# Side-chain swaps in a nanobody against an Ensifer cupin protein

The target was a cupin type-2 domain-containing protein from Ensifer.

Target sequence: MPHDNEAWVTHASTVQFDQPIEGRWQSHDLLEFNGNKVRYRIMQDAEAGWHVHDGSDEFFIVLSGELEIDVREGGSEGIVTRYTLQSGDMIAVHPNTEHRARCRGRVTLLVMDAIGHLG

Starting nanobody (both chains numbered sequentially): QVKLQQSGGGLVQPGGSLRLSCAASESIDSDYFDGWYRQAPGNQRELVATIFSGDATTYADSVKGRFTISRDNAKNTVYLQMNNLEPGDTAVYYCNLGWGDDDDDDTDYWGQGTQVTVSS

The two are predicted to dock like this:
């Protein structure tokens, strides 16, 4: 009689995504834990738009390449602070912090954030 | 929904120049990034040039010093100036307007493509 022993762990790998991407940005859902989604992200000469999360943290860890995370207060005329992340560096962007990711060249990273919005 | 309309391709002799244009159907926020790709027959599509917010640029090695990407936000248009064209630049060129949400999905808009032919 089969049972759900697989439901006791979830595992994933990034190696199946180790080819050139067709656009500048791809994300792959890997797994969920503690109400968070873990995504593998590949960026190539790309920049996300400015955005904000009003109810949750967003966590980034760089696996390869160089990622810039820009943060600003006060909208489009606010002062921008840039965090440059290398492989192994990580950053948590706390709620209500306007930010964007940018890279020149190829970057791979994990992104973790809450499933749904936790207001 | 953004629609991208390309123009400016055609047939040119080696050493010549062309300027490609890509006009967006809506106002382009300075937070978008823009780029040009090309695809020759039998090849994968390759990134040629990118212009980021704040006007930083990158170029494929094969076109550095010959191609220049620029943007006119008042006209919702991105340009690719191509100088000193060679037969190896023959391809269909596609503009791309990128907006990624670092939570979720990237959203890319693509132009319809324009043929550039550099005849020997």
């Amino acid at each position: 009689m089969p049972h759900d022993n697989e439901a006791w762990v979830t595992h994933a790998s990034t190696v199946q995504f180790d080819q050139p991407i067709e656009g500048r940005w791809q994300s792959h859902d890997l797994l969920e834990f503690n109400g968070n989604k873990v995504r593998y992200r590949i960026m190539q000469d790309a920049e996300a738009g400015w955005h904000v999360h009003d109810g949750s943290d967003e966590f980034f860890i760089v696996l390869s390449g160089e990622l810039e995370i820009d943060v600003r207060e006060g909208g489009s005329e606010g002062i921008v602070t840039r965090y440059t992340l290398q492989s192994g560096d990580m950053i948590a962007v706390h709620p209500n912090t306007e930010h964007r990711a940018r890279c020149r060249g190829r970057v791979t990273l994990l992104v973790m954030d809450a499933i749904g919005h936790l207001g | 929904q953004v629609k991208l309309q390309q123009s400016g391709g055609g047939l040119v002799q080696p050493g010549g120049s062309l300027r490609l244009s890509c006009a967006a159907s809506e106002s382009i926020d300075s937070d978008y990034f823009d780029g040009w790709y090309r695809q020759a027959p039998g090849n994968q599509r390759e990134l040629v040039a990118t212009i980021f917010s704040g006007d930083a640029t990158t170029y494929a090695d094969s076109v550095k010093g010959r191609f220049t990407i620029s943007r006119d936000n008042a006209k919702n248009t991105v340009y690719l100036q191509m100088n000193n064209l060679e037969p190896g630049d023959t391809a269909v060129y596609y503009c791309n307007l990128g907006w990624g949400d670092d939570d979720d999905d990237d959203t890319d808009y693509w132009g319809q493509g324009t043929q550039v032919t550099v005849s020997s």

Nothing here was measured; every structure and every effect on binding is a prediction.

## F33R, D102I and D106M

When introduced into the starting binder, F33R, D102I and D106M had essentially no predicted effect on binding. The starting design could not be placed reliably on the target, whereas this variant could. Ile102 lay against target Trp25, Phe60, Leu67 and Ala101, and Met106 also met that tryptophan. Arg33 rested beside target Arg24, where repulsion may have offset those gains. The starting sequence remained the working design.

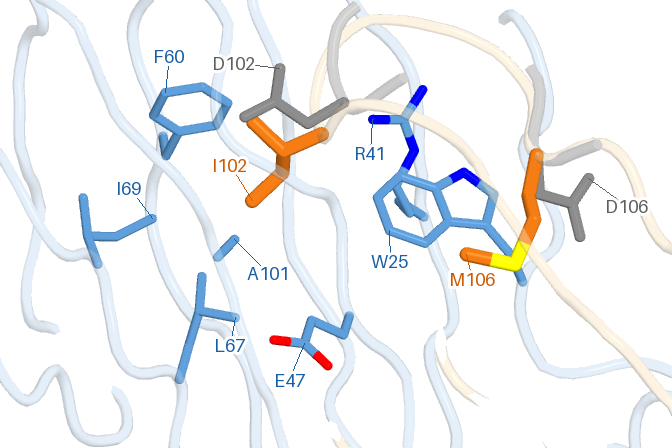
D102I and D106M near target Trp25, Arg41 and Phe60, with old side chains gray, new ones orange and target residues blue. The close-ups each come from a single predicted structure, whose polar contacts are dashed; some don't hold up in repeat predictions, and the text doesn't count them.

## N96S

In the N96S variant, predicted binding was about the same. Ser96, in CDR3, only grazed target Arg24, probably too little contact to matter. The swap was not kept.

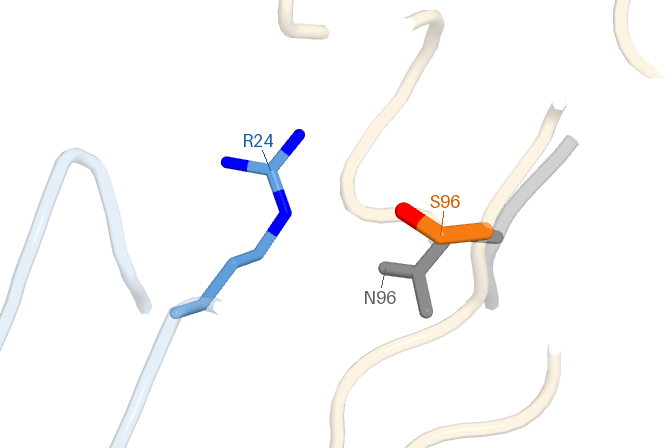
N96S near target Arg24.

## D31N, F33W, D34T and S53R

With D31N, F33W and D34T in CDR1 and S53R in CDR2, predicted binding weakened. Neither this variant nor the working design had a trustworthy placement, so contacts could not explain the decline.

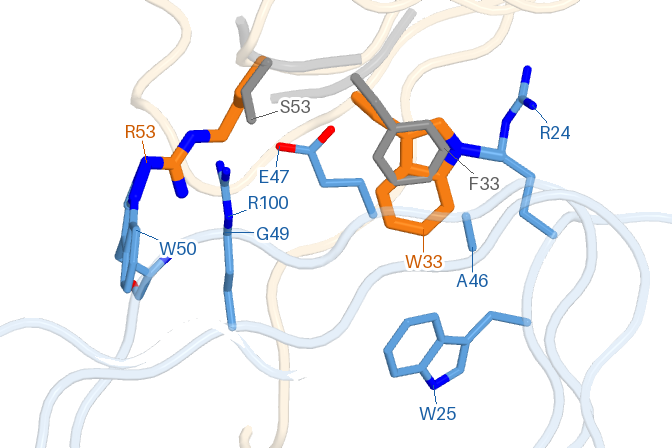
S53R and F33W near target Arg24, Glu47 and Trp50.

## F52K, D102N and D106K

The variant carrying F52K, D102N and D106K was predicted to bind less tightly than the working design. The swaps removed an aromatic ring from CDR2 and made CDR3 less acidic, but the binding mode stayed uncertain and the cause unclear.

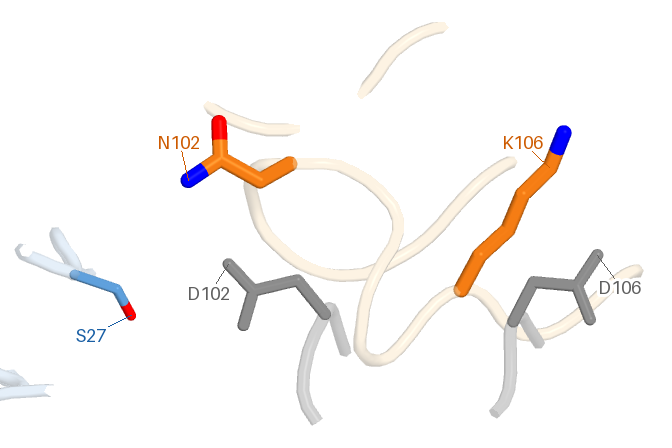
D102N and D106K near target Ser27, with the old binder overlaid on the new pose.

## A56D

With A56D, the predicted affinity of the binder rose. The complex now adopted a credible arrangement, in which Asp56 of CDR2 formed salt bridges with target Arg102 and Arg104. Alanine offers no charge to these arginines, so the new carboxylate plausibly anchored the loop. This variant became the working design.

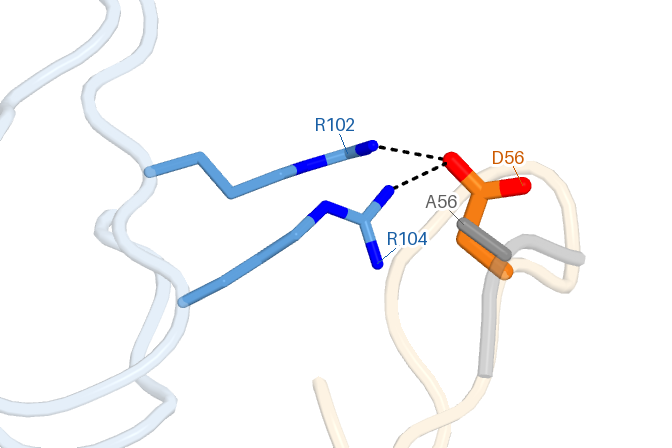
A56D with target Arg102 and Arg104.

## D102Q

The D102Q variant was expected to bind about as tightly as the working design. Asp102, in CDR3, had hydrogen-bonded to target Arg39 and His51 while sitting close to the acidic target residues Glu58 and Asp113. Neutral Gln102 instead lay against target Trp25, Arg41 and Ala48 and hydrogen-bonded to that arginine. Gains and losses apparently balanced, and the swap was set aside.

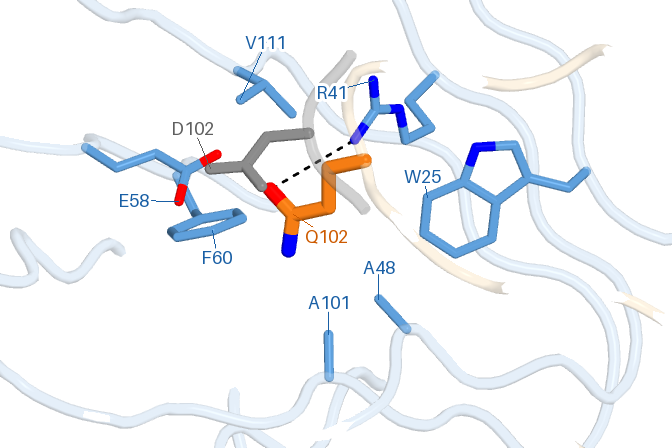
D102Q among target Trp25, Arg41, Ala48 and Glu58.

## G35K, T50V, D56P and G100I

Introduced together, G35K, T50V, D56P and G100I severely impaired predicted binding, and the complex could no longer be modelled reliably. Gly35, Thr50 and Gly100 had only skimmed the target, while Asp56 had held target Arg102 and Arg104. Losing those salt bridges to proline was a likely cause, though no swap was isolated.

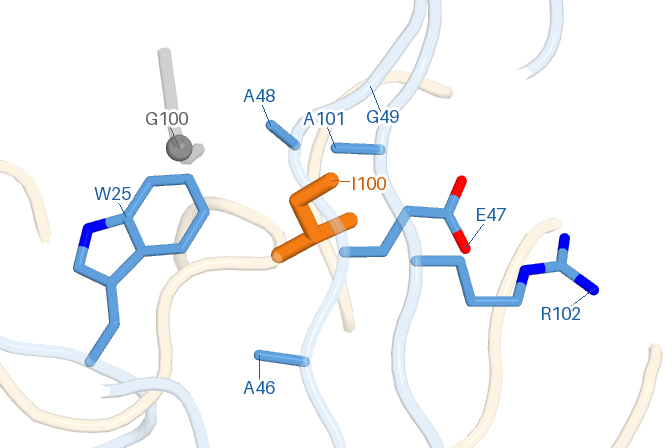
G100I near target Trp25, Ala46 and Ala48, with the variant overlaid on the earlier design's pose.

## F33W, S53F, D56Y and D101G

In the variant with F33W, S53F, D56Y and D101G, predicted binding was greatly diminished, with no dependable placement. Ser53 had hydrogen-bonded to target Glu47, Arg100 and Arg102, and Asp56 had supplied its salt bridges. Bulky rings at both positions probably suited this charged patch poorly. Enlarging Phe33, which had rested on target Arg24 and Glu47, may also have contributed.

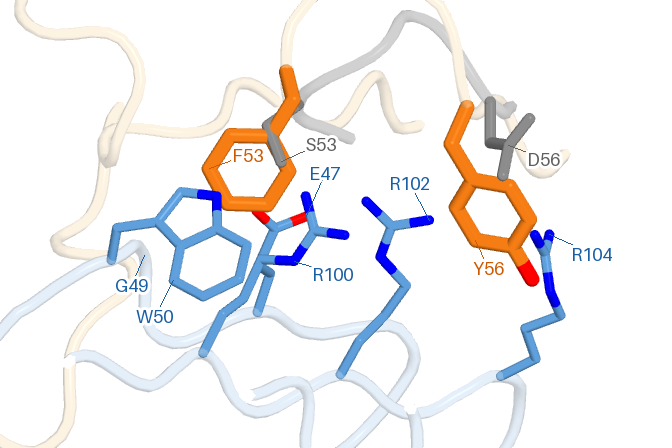
S53F and D56Y near target Glu47, Arg102 and Arg104, with the variant overlaid on the earlier design's pose.

## G35R, F52L and D104S

With G35R, F52L and D104S, predicted binding weakened sharply and the binding mode became uncertain. Phe52 had spread across target Asp45, Ala46, Glu47, Arg102 and Arg104, a surface leucine might cover less well. Gly35 had brushed target Arg24, so an arginine there risked crowding and repulsion. Asp104 had made little contact.

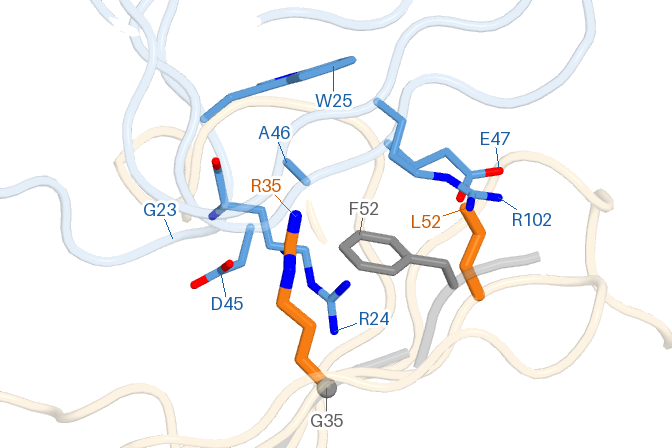
F52L and G35R near target Arg24, Asp45 and Glu47, with the variant overlaid on the earlier design's pose.

## D106E

The D106E variant was modelled as binding about as tightly as the working design. Asp106, in CDR3, had scarcely reached target Trp25, whereas the longer glutamate leaned on it and formed a hydrogen bond. However, binder Asp103 now sat near target Glu58, and repulsion may have cancelled the benefit. The swap was not adopted.

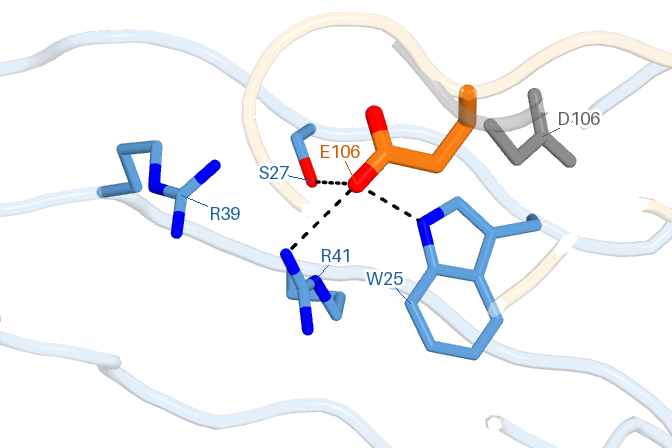
D106E near target Trp25, Arg39 and Arg41.

## G54D, T58D and G100I

With G54D, T58D and G100I, predicted affinity rose. Gly54 had made no lasting contact, but Asp54 formed salt bridges with target Arg100 and Arg102. Ile100 nestled against target Trp25 and Ala48, which glycine had only skimmed. Asp58 touched target Arg104 less than threonine had, and binder Phe52 lost contact with target Asp45 and Ala46.

Added charge pairing and hydrophobic contact probably outweighed these losses, though the credit could not be divided. All three swaps joined A56D in the working design.

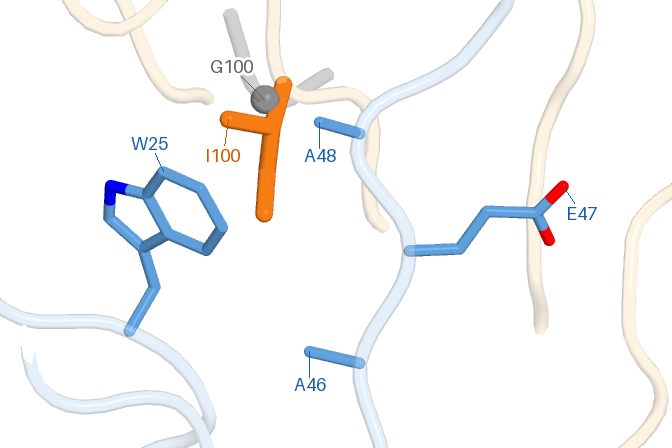
G100I with target Trp25, Ala46, Glu47 and Ala48.

## F52Y, S53Q, I100R and D103S

The variant with F52Y, S53Q, I100R and D103S was expected to bind less tightly, and the binder shifted on the target. Tyr52 lost the contact with target Arg104. Gln53 lay against target Trp50, giving up serine's hydrogen bonds to target Glu47 and Arg100. Ser103 lacked aspartate's salt bridge to target Arg41, while binder Arg100 kept isoleucine's partners. The lost polar bonds may explain the decline, and the swaps were dropped.

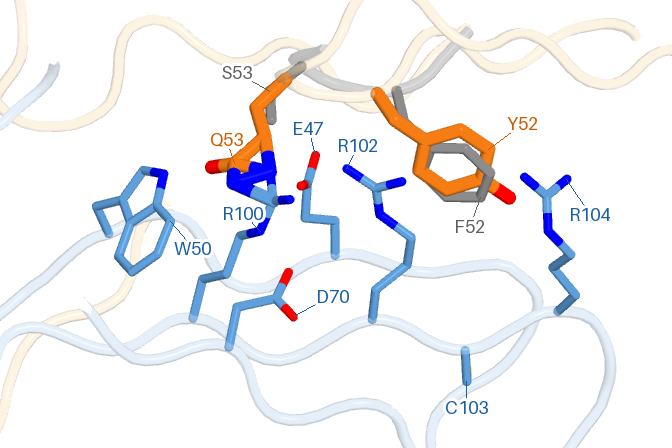
F52Y and S53Q near target Glu47, Trp50, Arg102 and Arg104.

## F33I, G98A, D102Q and D106E

When introduced into the working design, F33I, G98A, D102Q and D106E greatly improved predicted binding. Ile33 kept phenylalanine's contacts with target Arg24, Ala46 and Glu47, and Ala98 just brushed that arginine. Asp102 had rested against target His51 and Gly119. Gln102 lay against target Trp25 and His51, hydrogen-bonded to target Glu58 and His99, and bonded to target Arg41 through its backbone. An amide can donate hydrogen bonds to an acid that would repel aspartate.

Glu106 moved from aspartate's contact with target Trp25 to hydrogen bonds with the backbone of target Arg24 and Trp25. Binder Thr50 also engaged target Arg24 and Asp45, although Asp54 lost its bridge to target Arg100. Since D102Q and D106E had each been neutral alone in an earlier background, the gain may have depended on the combination or on the other swaps. All four entered the working design.

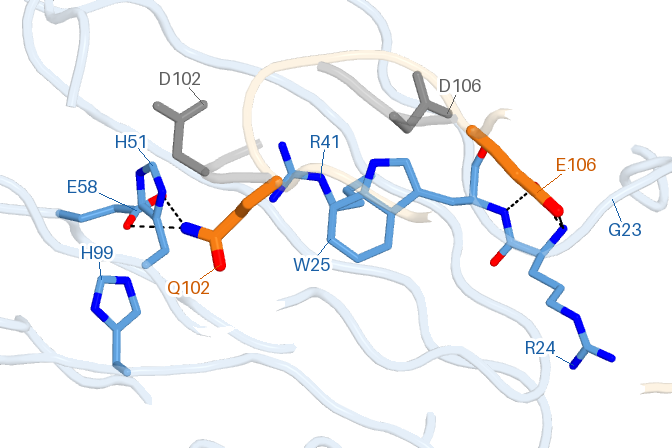
D102Q and D106E with target Arg24, Trp25, Arg41, Glu58 and His99.

## I33T, D54G and Q102G

In the variant with I33T, D54G and Q102G, predicted binding was diminished. Thr33 kept only target Arg24 among isoleucine's partners. Gly54 escaped repulsion from target Glu47 but gave up the bridge to target Arg102, and Gly102 lost glutamine's hydrogen bonds. Each smaller residue shed contacts, so any could have contributed.

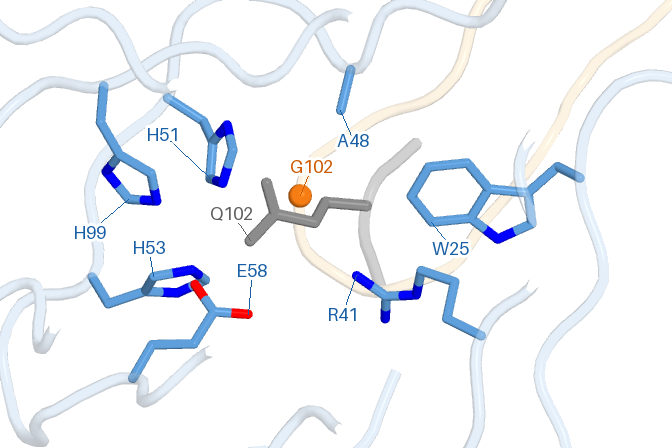
Q102G near target Trp25, His51, Glu58 and His99.

## T50W, F52Y and N96Y

With T50W, F52Y and N96Y, predicted binding weakened greatly. Trp50 still touched target Asp45 but lost threonine's hydrogen bonds to it and to target Arg24. Tyr52 retained only target Glu47 and Arg102 from phenylalanine's broad footprint. Tyr96 pressed more fully on target Arg24, and new salt bridges appeared elsewhere, yet these did not compensate. The larger rings may have disturbed a close fit.

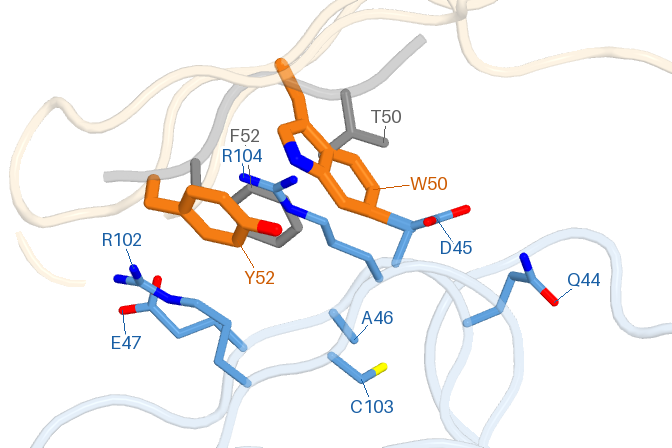
F52Y and T50W near target Asp45, Glu47, Arg102 and Arg104.

## D101L

The D101L variant was predicted to bind less tightly than the working design. Asp101, in CDR3, had only grazed target Trp25, and leucine did little more at target Gly49. Neighbouring binder Ile100 lost its contact with the tryptophan, and Phe52 slipped off target Ala46. The aspartate may therefore have helped indirectly, by positioning the loop.

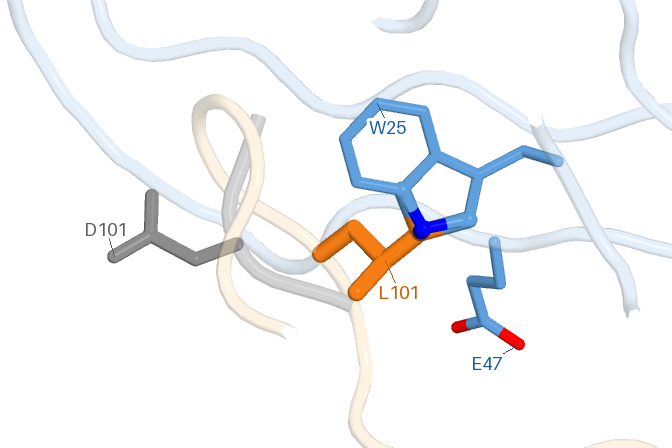
D101L near target Trp25 and Glu47.

## F52L, D54S, D56V and D103N

With F52L, D54S, D56V and D103N, predicted affinity fell steeply, and no reliable complex emerged. The swaps removed the Phe52 ring along with the charges that Asp54 and Asp56 had presented to target Arg102, probably undoing the CDR2 anchor. Asp103 had hydrogen-bonded to target His51 while lying near target Glu58 and Asp113, and any benefit of neutralizing it could not be seen.

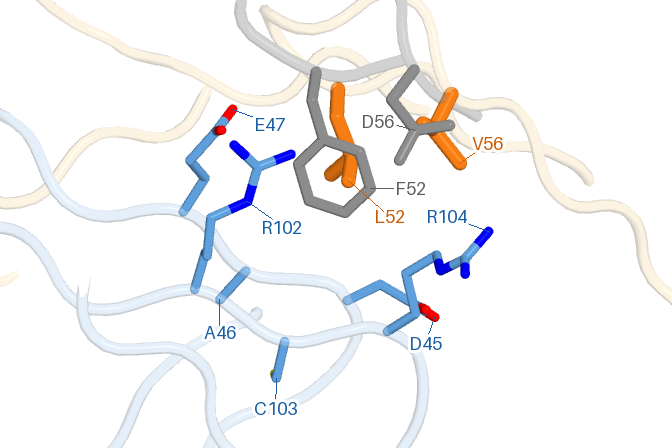
F52L and D56V near target Glu47, Arg102 and Arg104.

## F52H

The F52H variant was expected to bind far less tightly than the working design. His52 hydrogen-bonded to target Glu47 and still met target Ala46 and Arg102, but lost phenylalanine's close contact with target Asp45 and Arg104. Binder Thr50, Asp58 and Gln102 also lost hydrogen bonds, while other polar contacts formed. This lone swap suggested that the broad, nonpolar ring helped seat the whole interface. Phe52 was retained.

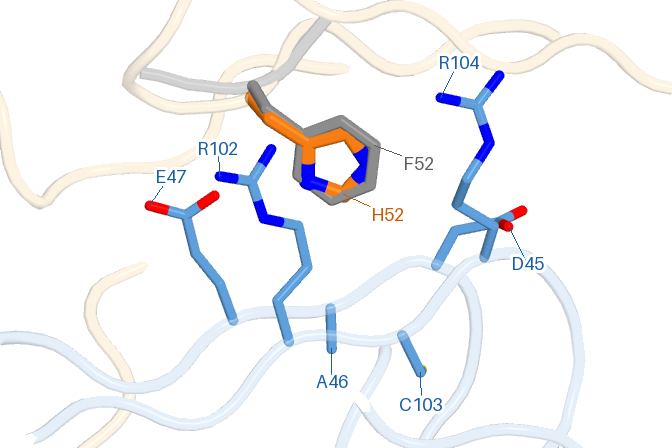
F52H among target Asp45, Ala46, Glu47, Arg102 and Arg104.

## The final design

The best design carried F33I, G54D, A56D, T58D, G98A, G100I, D102Q and D106E. It was predicted to bind far better than the start, with moderate confidence in the modelled interface.

Final sequence: QVKLQQSGGGLVQPGGSLRLSCAASESIDSDYIDGWYRQAPGNQRELVATIFSDDDTDYADSVKGRFTISRDNAKNTVYLQMNNLEPGDTAVYYCNLAWIDQDDDETDYWGQGTQVTVSS

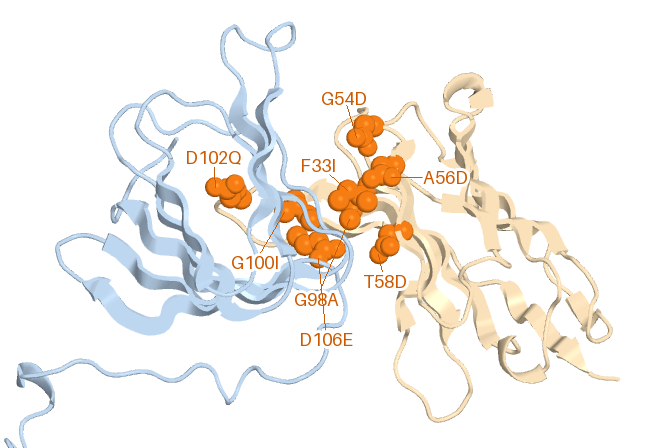
The whole final complex, with the target pale blue, the binder pale orange and side chains that differ from the start as orange spheres.

## What this target wants from a binder

In CDR2, the predictions favored acidic side chains facing target Arg102 and Arg104, most clearly Asp56, with Asp54 in support. They also favored Phe52 spanning those arginines and target Asp45 to Glu47. Small hydroxyl-bearing residues flanked it, with Thr50 bonding to target Arg24 and Asp45, and Ser53 to target Glu47. Hydrophobic Ile33 and framework Leu47 of the binder covered the area around target Arg24.

In CDR3, the favored combination placed hydrophobic Ile100 against target Trp25 and Ala48, neutral Gln102 within bonding reach of target Glu58 and His99, and Glu106 along the backbone of target Arg24 and Trp25. These came in grouped swaps, so their individual value remained uncertain.

The predictions argued against replacing binder Phe52 or Asp56, against leucine at binder position 101 and, more tentatively, against bulky residues at binder positions 35, 50 and 53. Extra contacts alone were not enough: the favored designs added them while preserving the CDR2 ring and its neighbouring salt bridges.